# A helical minibinder against a Micrarchaeota KH domain-containing protein

A single helical methionine stood out at the binding site on this KH domain-containing protein from unclassified Candidatus Micrarchaeota. Side chains from three helices of the 81-residue starting minibinder converged on it. All structures and effects on binding were computed, and none was measured.

Target sequence: MKLSMQEIGLLNLLESATGAQGRDAVAVGEKLVFVVNEGQLGRAIGKGGEGLRRLEARVGKQVEVVEYAEGAEKFARNLFAPVNAENVEVKNGTAFVRFKGEDKGRAIGRGGEKAERARALLERFHGLKLKIL

Starting binder sequence: SLLEEFTRIARTLKFSPDIKKQIEEAFVFLKNPVKNHRKELREMRKAGASEAELEAKRKEFRQEFGSILRKWIKFLREHVQ

Predicted complex (target, then binder):
């Protein structure tokens, strides 16, 4: 799949600001979400969040970083990090992601923002619907 | 400069409507890094950075900017009609 000029620019900024390799940059609401290659999340965040701060400075808006995974279940878990899912199951084109009651609010995020991010990226990369339990 | 080369290619070669829209967005994209870079230099001066430190930051920005422009020039040359 070919990247747009804007995506090329954004991924170049990710690499220069953090050293991390990414595969996509997606606008979700007012934020940019960078999807970094497997194993690259720590590099993108950097010591004490330094990488994220540099990237936000370069881009001029809030950014978030998620880690890509080839497997749909692992990718679904990655989308909600650092909140841990109790269970993830993919059935009939839907990813069912279960959280402890005490974690569900954090998993969904303020105004449902994190859930909508996860829904968008699961559809984009795996063609899956999302149901949070 | 690479910006002059990019601009010349964008203006003189023929591209599909989709690529023309991406070119317009590319010019808008360039505005934000420049603005943020200038803000960063102002903040470094306020914090007492030396002229050598400021110049090092400018060189770093020019390298990053050049990297983007080289990739965009390659992209445009690959999408000429």
């Amino acid at each position: 799949m070919k990247l747009s000029m804007q995506e090329i620019g954004l991924l170049n900024l990710l690499e220069s600001a953090t050293g991390a390799q990414g595969r996509d940059a997606v606008a979700v609401g007012e934020k940019l979400v960078f999807v970094v290659n497997e194993g690259q999340l720590g590099r993108a965040i950097g010591k004490g969040g330094e990488g994220l701060r540099r990237l936000e400075a370069r881009v001029g808006k809030q950014v978030e970083v998620v880690e890509y995974a080839e497997g749909a279940e692992k990718f679904a878990r990655n989308l909600f990090a650092p909140v841990n899912a109790e269970n993830v199951e993919v059935k009939n084109g839907t990813a069912f992601v279960r959280f402890k009651g005490e974690d569900k609010g954090r998993a969904i995020g303020r105004g449902g923002e994190k859930a909508e991010r996860a829904r968008a990226l699961l559809e984009r990369f795996h063609g899956l619907k999302l149901k949070i339990l | 400069s690479l910006l002059e080369e990019f601009t010349r290619i964008a203006r003189t070669l023929k591209f599909s409507p989709d690529i023309k829209k991406q070119i317009e967005e590319a010019f808008v994209f360039l505005k934000n890094p420049v603005k943020n870079h200038r803000k960063e230099l102002r903040e470094m001066r306020k914090a007492g950075a030396s002229e050598a430190e400021l110049e090092a930051k400018r060189k770093e920005f020019r390298q990053e900017f050049g990297s983007i422009l080289r990739k965009w020039i390659k992209f445009l040359r690959e999408h000429v009609q």

That methionine, target Met5, was surrounded by binder Phe6, Gln22, Trp72, Phe75 and Leu76. The site continued along the same target helix through Ile8, Gly9, Asn12, Leu13 and Ser16, with Arg58 on another helix. Each round introduced binder mutations into the current lead and was compared with it. Because mutations came in groups, explanations of their individual effects are inferences.

## The surroundings of target Met5

Round 1 changed glutamate 25 to serine and alanine 26 to isoleucine, and was predicted to impair binding greatly. In the binder's second helix, Ser25 only grazed target Gln6, as the glutamate had. Ile26 packed against target Met5, which alanine had merely brushed, but binder Trp72 lost target Ile8. A branched side chain may have crowded this already enclosed spot.

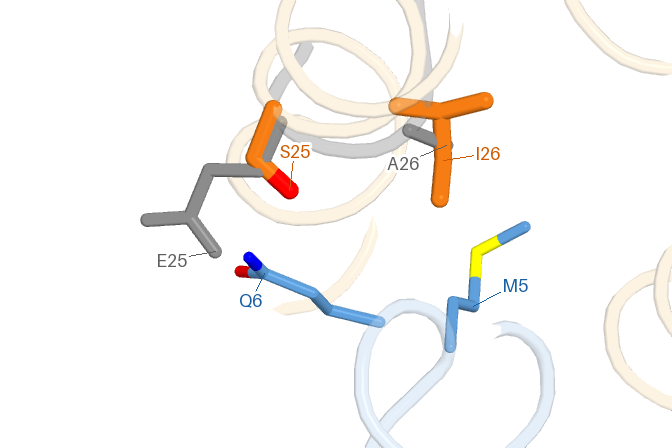
Alanine 26 to isoleucine and glutamate 25 to serine beside target Met5 and Gln6, with old side chains gray, new ones orange and target residues blue. The close-ups each come from a single predicted structure, whose polar contacts are dashed; the text counts only contacts that most of the models share.

Round 2 combined asparagine 32 to isoleucine with tryptophan 72 to threonine, and the variant was far inferior by the score. It could not be placed reliably on the target. Binder Asn32 had been marginal, whereas Trp72, in the third helix, had covered target Met5 and Ile8 and hydrogen-bonded to the Met5 backbone. Threonine was probably too small to replace that surface.

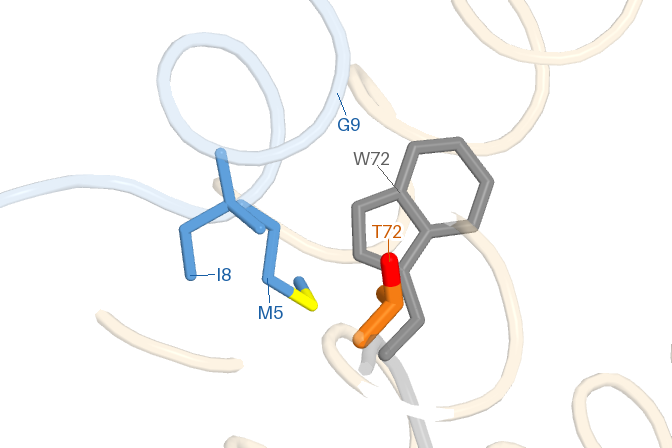
Tryptophan 72 to threonine, with target Met5, Ile8 and Gly9.

## The face from target Ile8 to Ser16

Round 3, glutamate 64 to tyrosine with lysine 71 to isoleucine, gave a design predicted to bind more weakly. Binder Glu64 had formed a hydrogen bond with target Ser16 and a salt bridge with Arg58; tyrosine offered only packing, on Leu13 and Arg58. Binder Ile71 rested on target Asn12 but lacked lysine's hydrogen bond to it and its contact with Ile8. Lost polar pairing plausibly outweighed the added hydrophobic surface.

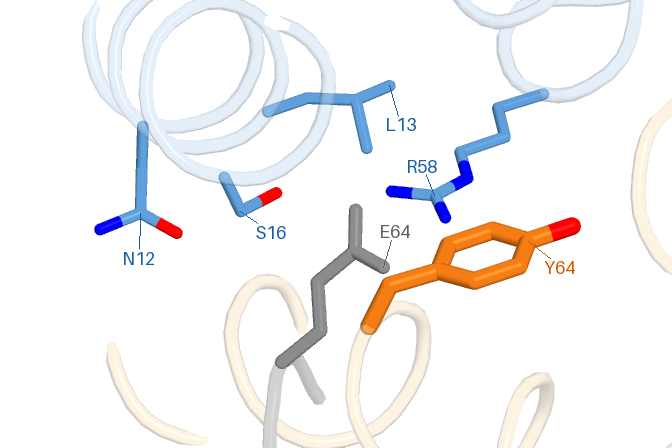
Glutamate 64 to tyrosine, with target Asn12, Leu13, Ser16 and Arg58.

Round 4 changed asparagine 32 to threonine, lysine 71 to valine and phenylalanine 75 to tyrosine. Predicted binding was much weaker. Binder Thr32 remained peripheral, and Tyr75 kept phenylalanine's contacts with target Met5 and Ile8. Val71, like isoleucine, neither reached target Ile8 nor hydrogen-bonded to Asn12, suggesting that a long chain with a polar tip suited this position. As in round 3, binder Phe29 also lost target Gly9 and Leu13.

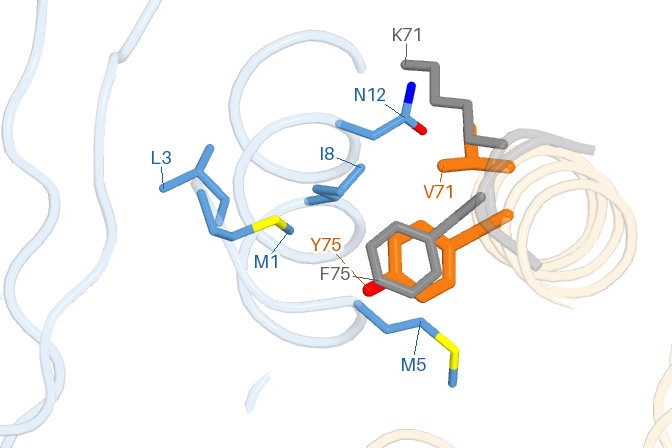
Phenylalanine 75 to tyrosine and lysine 71 to valine, with target Met1, Leu3, Met5, Ile8 and Asn12.

In round 5, phenylalanine 29 to serine, glutamate 60 to tryptophan and lysine 71 to histidine were together predicted to impair binding severely. No dependable binding mode emerged. Binder Phe29, in the second helix, had lain across target Gly9, Leu10 and Leu13. Glycine leaves room for a flat ring against a helix, and serine could hardly have filled that space. Replacing Lys71 or the peripheral Glu60 may also have hurt.

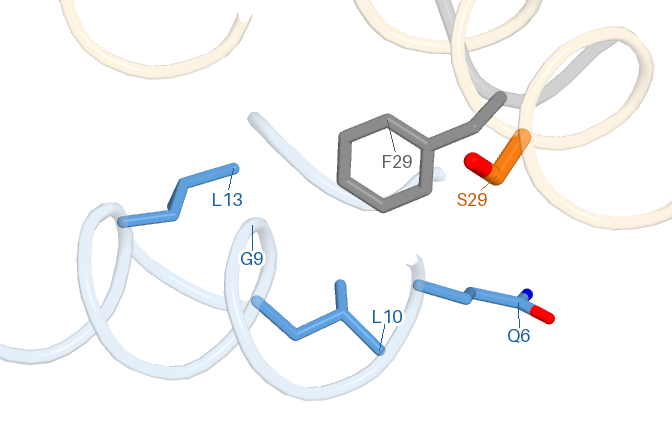
Phenylalanine 29 to serine, with target Gln6, Gly9, Leu10 and Leu13.

Round 6 changed lysine 57 to leucine, tryptophan 72 to phenylalanine and histidine 79 to asparagine, and was predicted to improve binding. Binder Phe72 gave up tryptophan's backbone hydrogen bond but packed on target Gly9 as well as Met5 and Ile8, while binder Ala26 settled against Met5. Leu57 removed a positive charge near target Arg58, and position 79 made no persistent contact before or after. A better ring fit, reduced repulsion or both could explain the gain. All three mutations passed into the current lead.

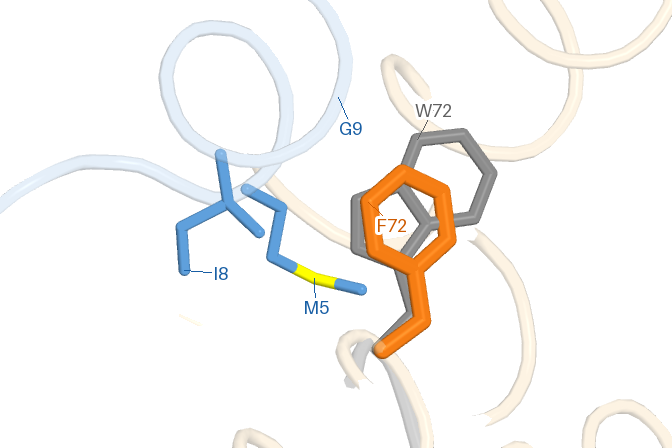
Tryptophan 72 to phenylalanine, with target Met5, Ile8 and Gly9.

Round 7 paired proline 33 to methionine with isoleucine 68 to threonine, and the result was superior by the score. Binder Ile68 had packed on target Asn12 and Leu13; threonine instead hydrogen-bonded to Asn12, giving that amide a polar partner. Binder Met33 only skimmed target Leu13, although removing proline may have eased the second helix. Binder Asn36 gained packing on target Arg58, and binder Glu60 gained a salt bridge to target Arg54. Both mutations were carried forward.

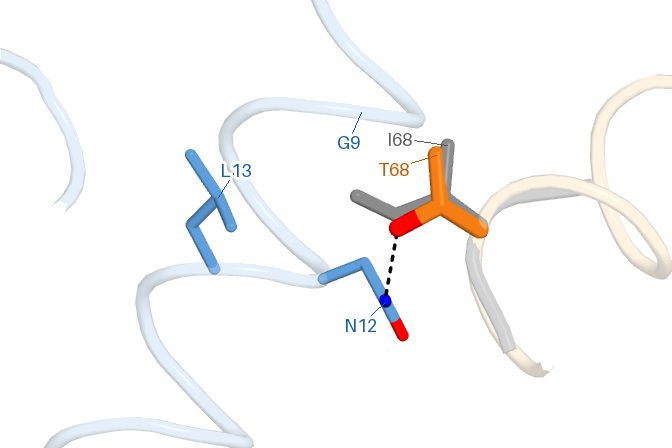
Isoleucine 68 to threonine, with target Gly9, Asn12 and Leu13.

Round 8 introduced phenylalanine 29 to leucine, serine 67 to glutamine and phenylalanine 72 to arginine. The design was predicted to bind far more weakly than the current lead, and its placement was uncertain. It lacked both rings that had met target Gly9, as well as the serine that had hydrogen-bonded to target Asn12. Arginine's charge was probably ill suited to the nonpolar patch at target Met5 and Ile8.

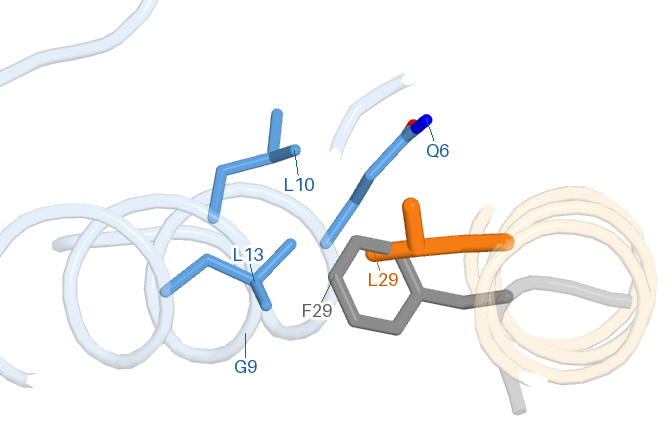
Phenylalanine 29 to leucine, with target Gln6, Gly9, Leu10 and Leu13.

Round 9, phenylalanine 29 to isoleucine with glutamate 64 to glutamine, was inferior by the score. Binder Ile29 touched target Gln6 in place of Gly9, Leu10 and Leu13, suggesting that hydrophobicity could not substitute for the ring's shape. Neutral Gln64 still packed on target Ser16 but lost the hydrogen bond, the Leu13 contact and the Arg58 salt bridge. The bridge from binder Glu60 to target Arg54 also disappeared.

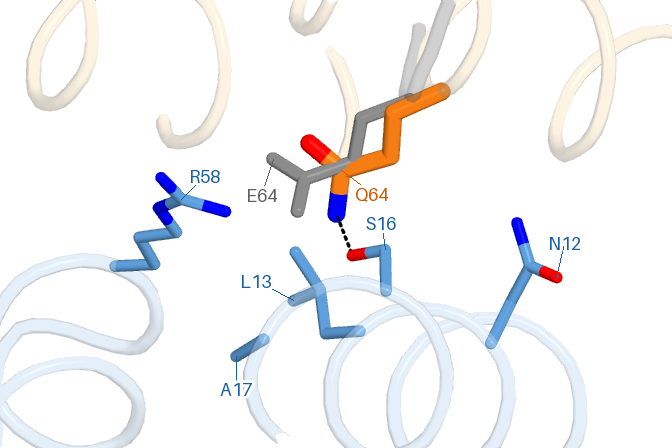
Glutamate 64 to glutamine, with target Asn12, Leu13, Ser16, Ala17 and Arg58.

## The polar rims at target Ser4 and Arg58

Round 10 changed glutamine 22 to leucine and glutamate 40 to leucine, which was predicted to impair binding. Binder Gln22 had packed on target Ser4 and Met5 and hydrogen-bonded to the Met5 backbone; leucine kept only the Met5 packing. Binder Leu40 gave up a salt bridge with target Arg58 for a glancing contact with Ala57. New packing elsewhere apparently did not offset the two lost polar links.

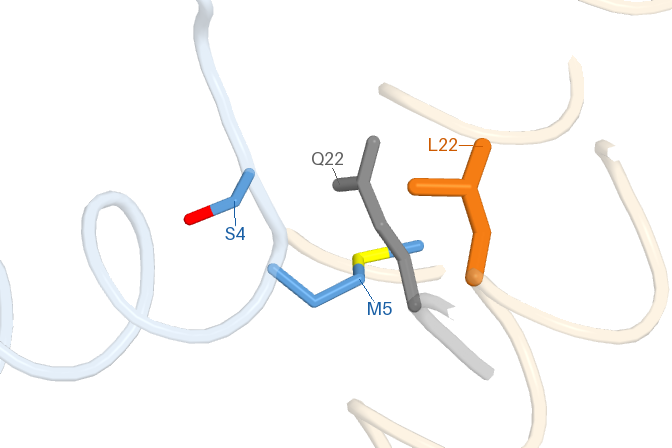
Glutamine 22 to leucine, with target Ser4 and Met5.

Round 11 combined phenylalanine 6 to glutamine, glutamate 64 to aspartate and asparagine 79 to glutamine. It was inferior by the score, by a wide margin. Binder Gln6, in the first helix, lost phenylalanine's contact with target Met5. Asp64 preserved the bonds to target Ser16 and Arg58 but no longer packed on Leu13 or Ser16, while Gln79 lost a faint contact with target Lys2. The Arg54 salt bridge was lost too. Keeping the charge at position 64 was thus not enough in this combination.

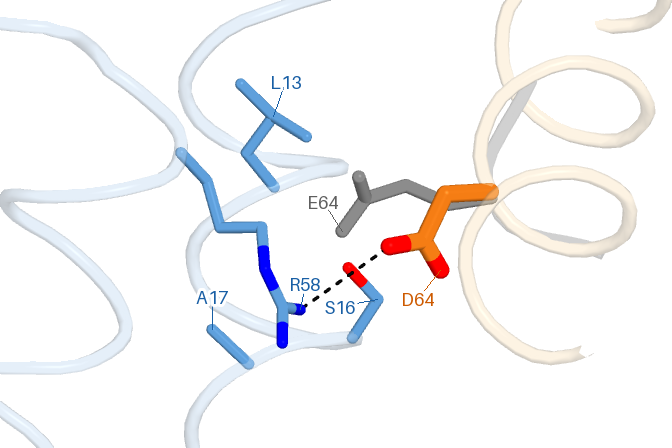
Glutamate 64 to aspartate, with target Leu13, Ser16, Ala17 and Arg58.

## The patch around target Gly9 and Leu13

With phenylalanine 29 to isoleucine and leucine 57 to glutamate, the round 12 design was predicted to bind more weakly. Binder Ile29 again met only target Gln6. Glu57 might have attracted target Arg58, which leucine had brushed, but it formed no lasting contact. Binder Asn36 also lost its hydrogen bond to the backbone of target Val59.

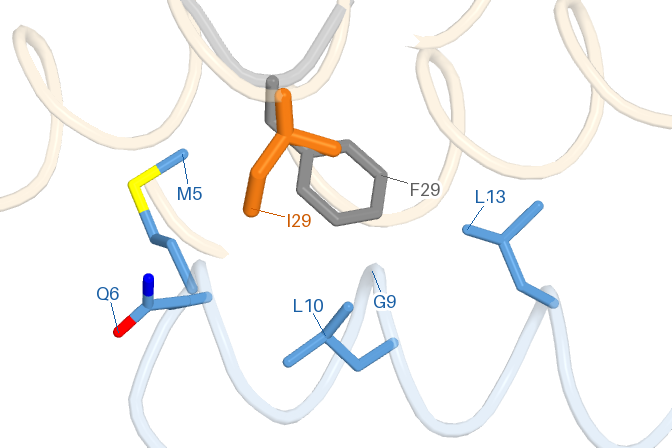
Phenylalanine 29 to isoleucine, with target Met5, Gln6, Gly9, Leu10 and Leu13.

Round 13 changed glutamine 22 to glutamate, phenylalanine 29 to tyrosine and phenylalanine 72 to tyrosine, and predicted binding weakened. Binder Glu22 retained glutamine's contacts. Tyr29 and Tyr72 added hydrogen bonds to the target backbone at Gly9 and Met5, respectively, but Tyr29 lost Leu13, and binder Glu64 lost its bond to target Ser16. Burying hydroxyl groups carries a desolvation cost that the new bonds may not have repaid.

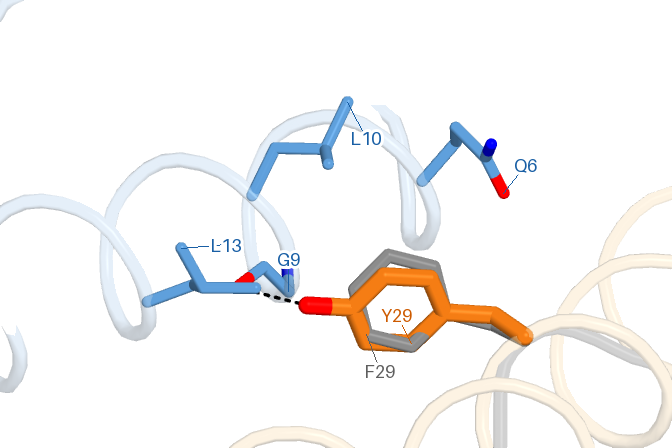
Phenylalanine 29 to tyrosine, with target Gln6, Gly9, Leu10 and Leu13.

Round 14, glutamate 25 to glutamine with methionine 33 to tryptophan, was predicted to impair binding. Binder position 25 stayed marginal, while Trp33 packed on target Leu13 more fully than methionine had. However, binder Glu64 lost its Leu13 contact and Ser16 hydrogen bond, and Glu60 lost target Arg54. The bulky indole may have displaced these neighbors.

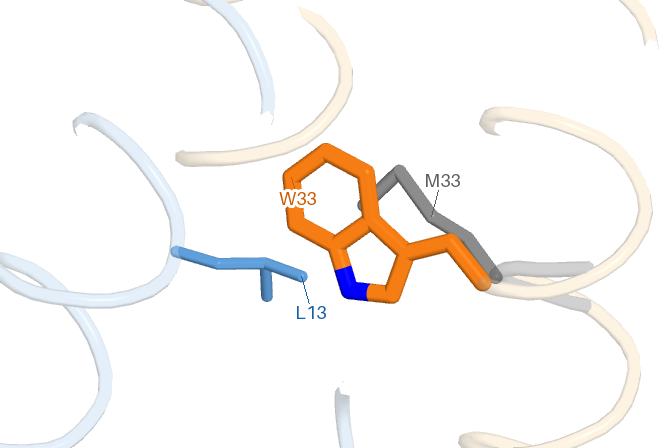
Methionine 33 to tryptophan, with target Leu13.

## The two ends of the site

Round 15 introduced phenylalanine 6 to leucine, alanine 26 to valine and asparagine 36 to methionine. The variant was predicted to bind much more weakly. Binder Leu6 failed to hold target Met5, whereas Val26 packed on it as alanine had. At the opposite end, binder Met36 packed on target Arg58, Val59 and Gly60 but sacrificed asparagine's hydrogen bonds to the Arg58 and Val59 backbone. Binder Asn32 picked up a bond to Val59, which apparently did not compensate.

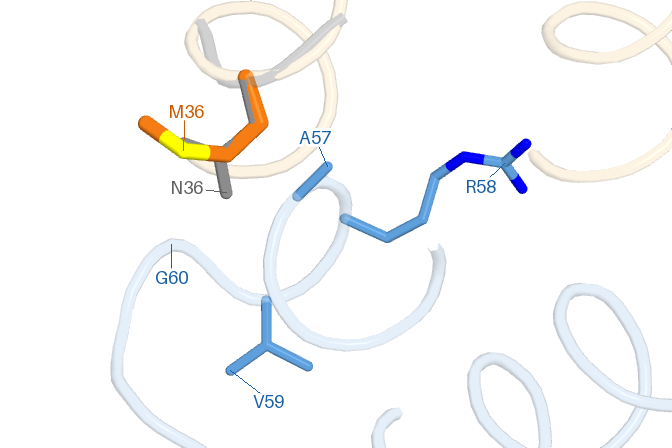
Asparagine 36 to methionine, with target Ala57, Arg58, Val59 and Gly60.

Round 16 paired glutamine 22 to tryptophan with phenylalanine 72 to valine and was far inferior by the score. No trustworthy complex was obtained, so new contacts could not be assigned. Tryptophan may have been too bulky beside target Ser4 and Met5, and valine, like threonine earlier, was probably too small at binder position 72.

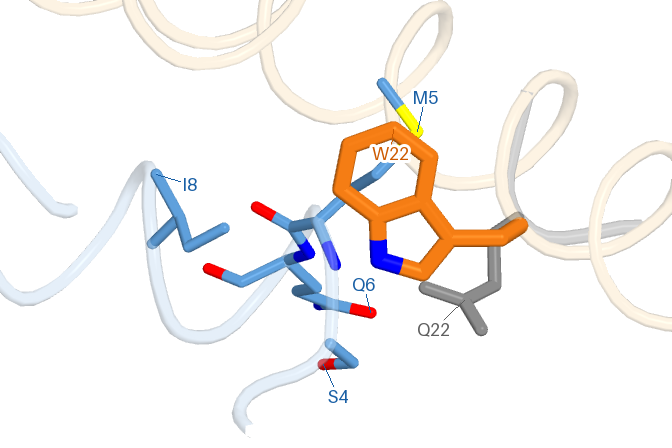
Glutamine 22 to tryptophan, with the variant laid onto the current lead's pose beside target Ser4, Met5, Gln6 and Ile8.

## The resulting interface

The best design overall came from round 7. It differed from the start by proline 33 to methionine, lysine 57 to leucine, isoleucine 68 to threonine, tryptophan 72 to phenylalanine and histidine 79 to asparagine. It was predicted to bind far more tightly than the starting binder, and its interface was modeled with confidence.

Final binder sequence: SLLEEFTRIARTLKFSPDIKKQIEEAFVFLKNMVKNHRKELREMRKAGASEAELEALRKEFRQEFGSTLRKFIKFLRENVQ

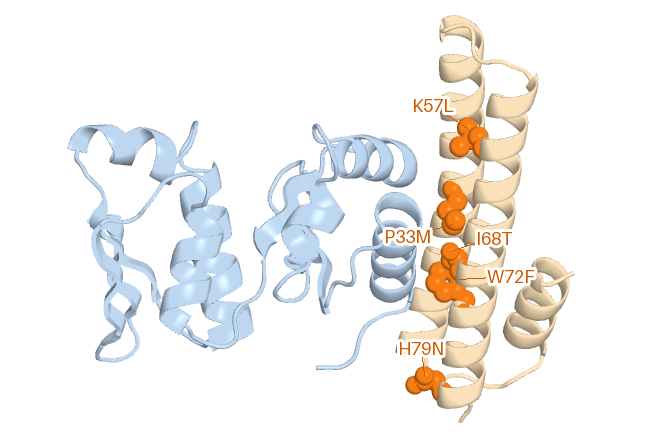
The final complex, with the target pale blue, the binder pale orange and side chains that differ from the start as orange spheres.

The predictions favored a nonpolar enclosure for target Met5, built from binder Phe6, Phe72, Phe75, Leu76 and a small Ala26. Phenylalanines at binder positions 29 and 72 supplied flat surfaces over target Gly9 and its hydrophobic neighbors. Designs with small, aliphatic, charged or hydroxyl-bearing replacements for these rings all fared worse, although always alongside other mutations.

Around this core, the predictions favored matched polar partners. Binder Gln22 and Asn36 bonded to the target backbone, Ser67, Thr68 and Lys71 engaged target Asn12, and Lys71 also paired with target Glu15. Binder glutamates 40, 60 and 64 met target Arg58, with Glu60 also reaching Arg54 and Glu64 reaching Ser16. The changes to avoid, by these predictions, were trading such polar links for hydrophobic packing, adding bulk at binder positions 26 or 33, and placing positive charge beside target Arg58.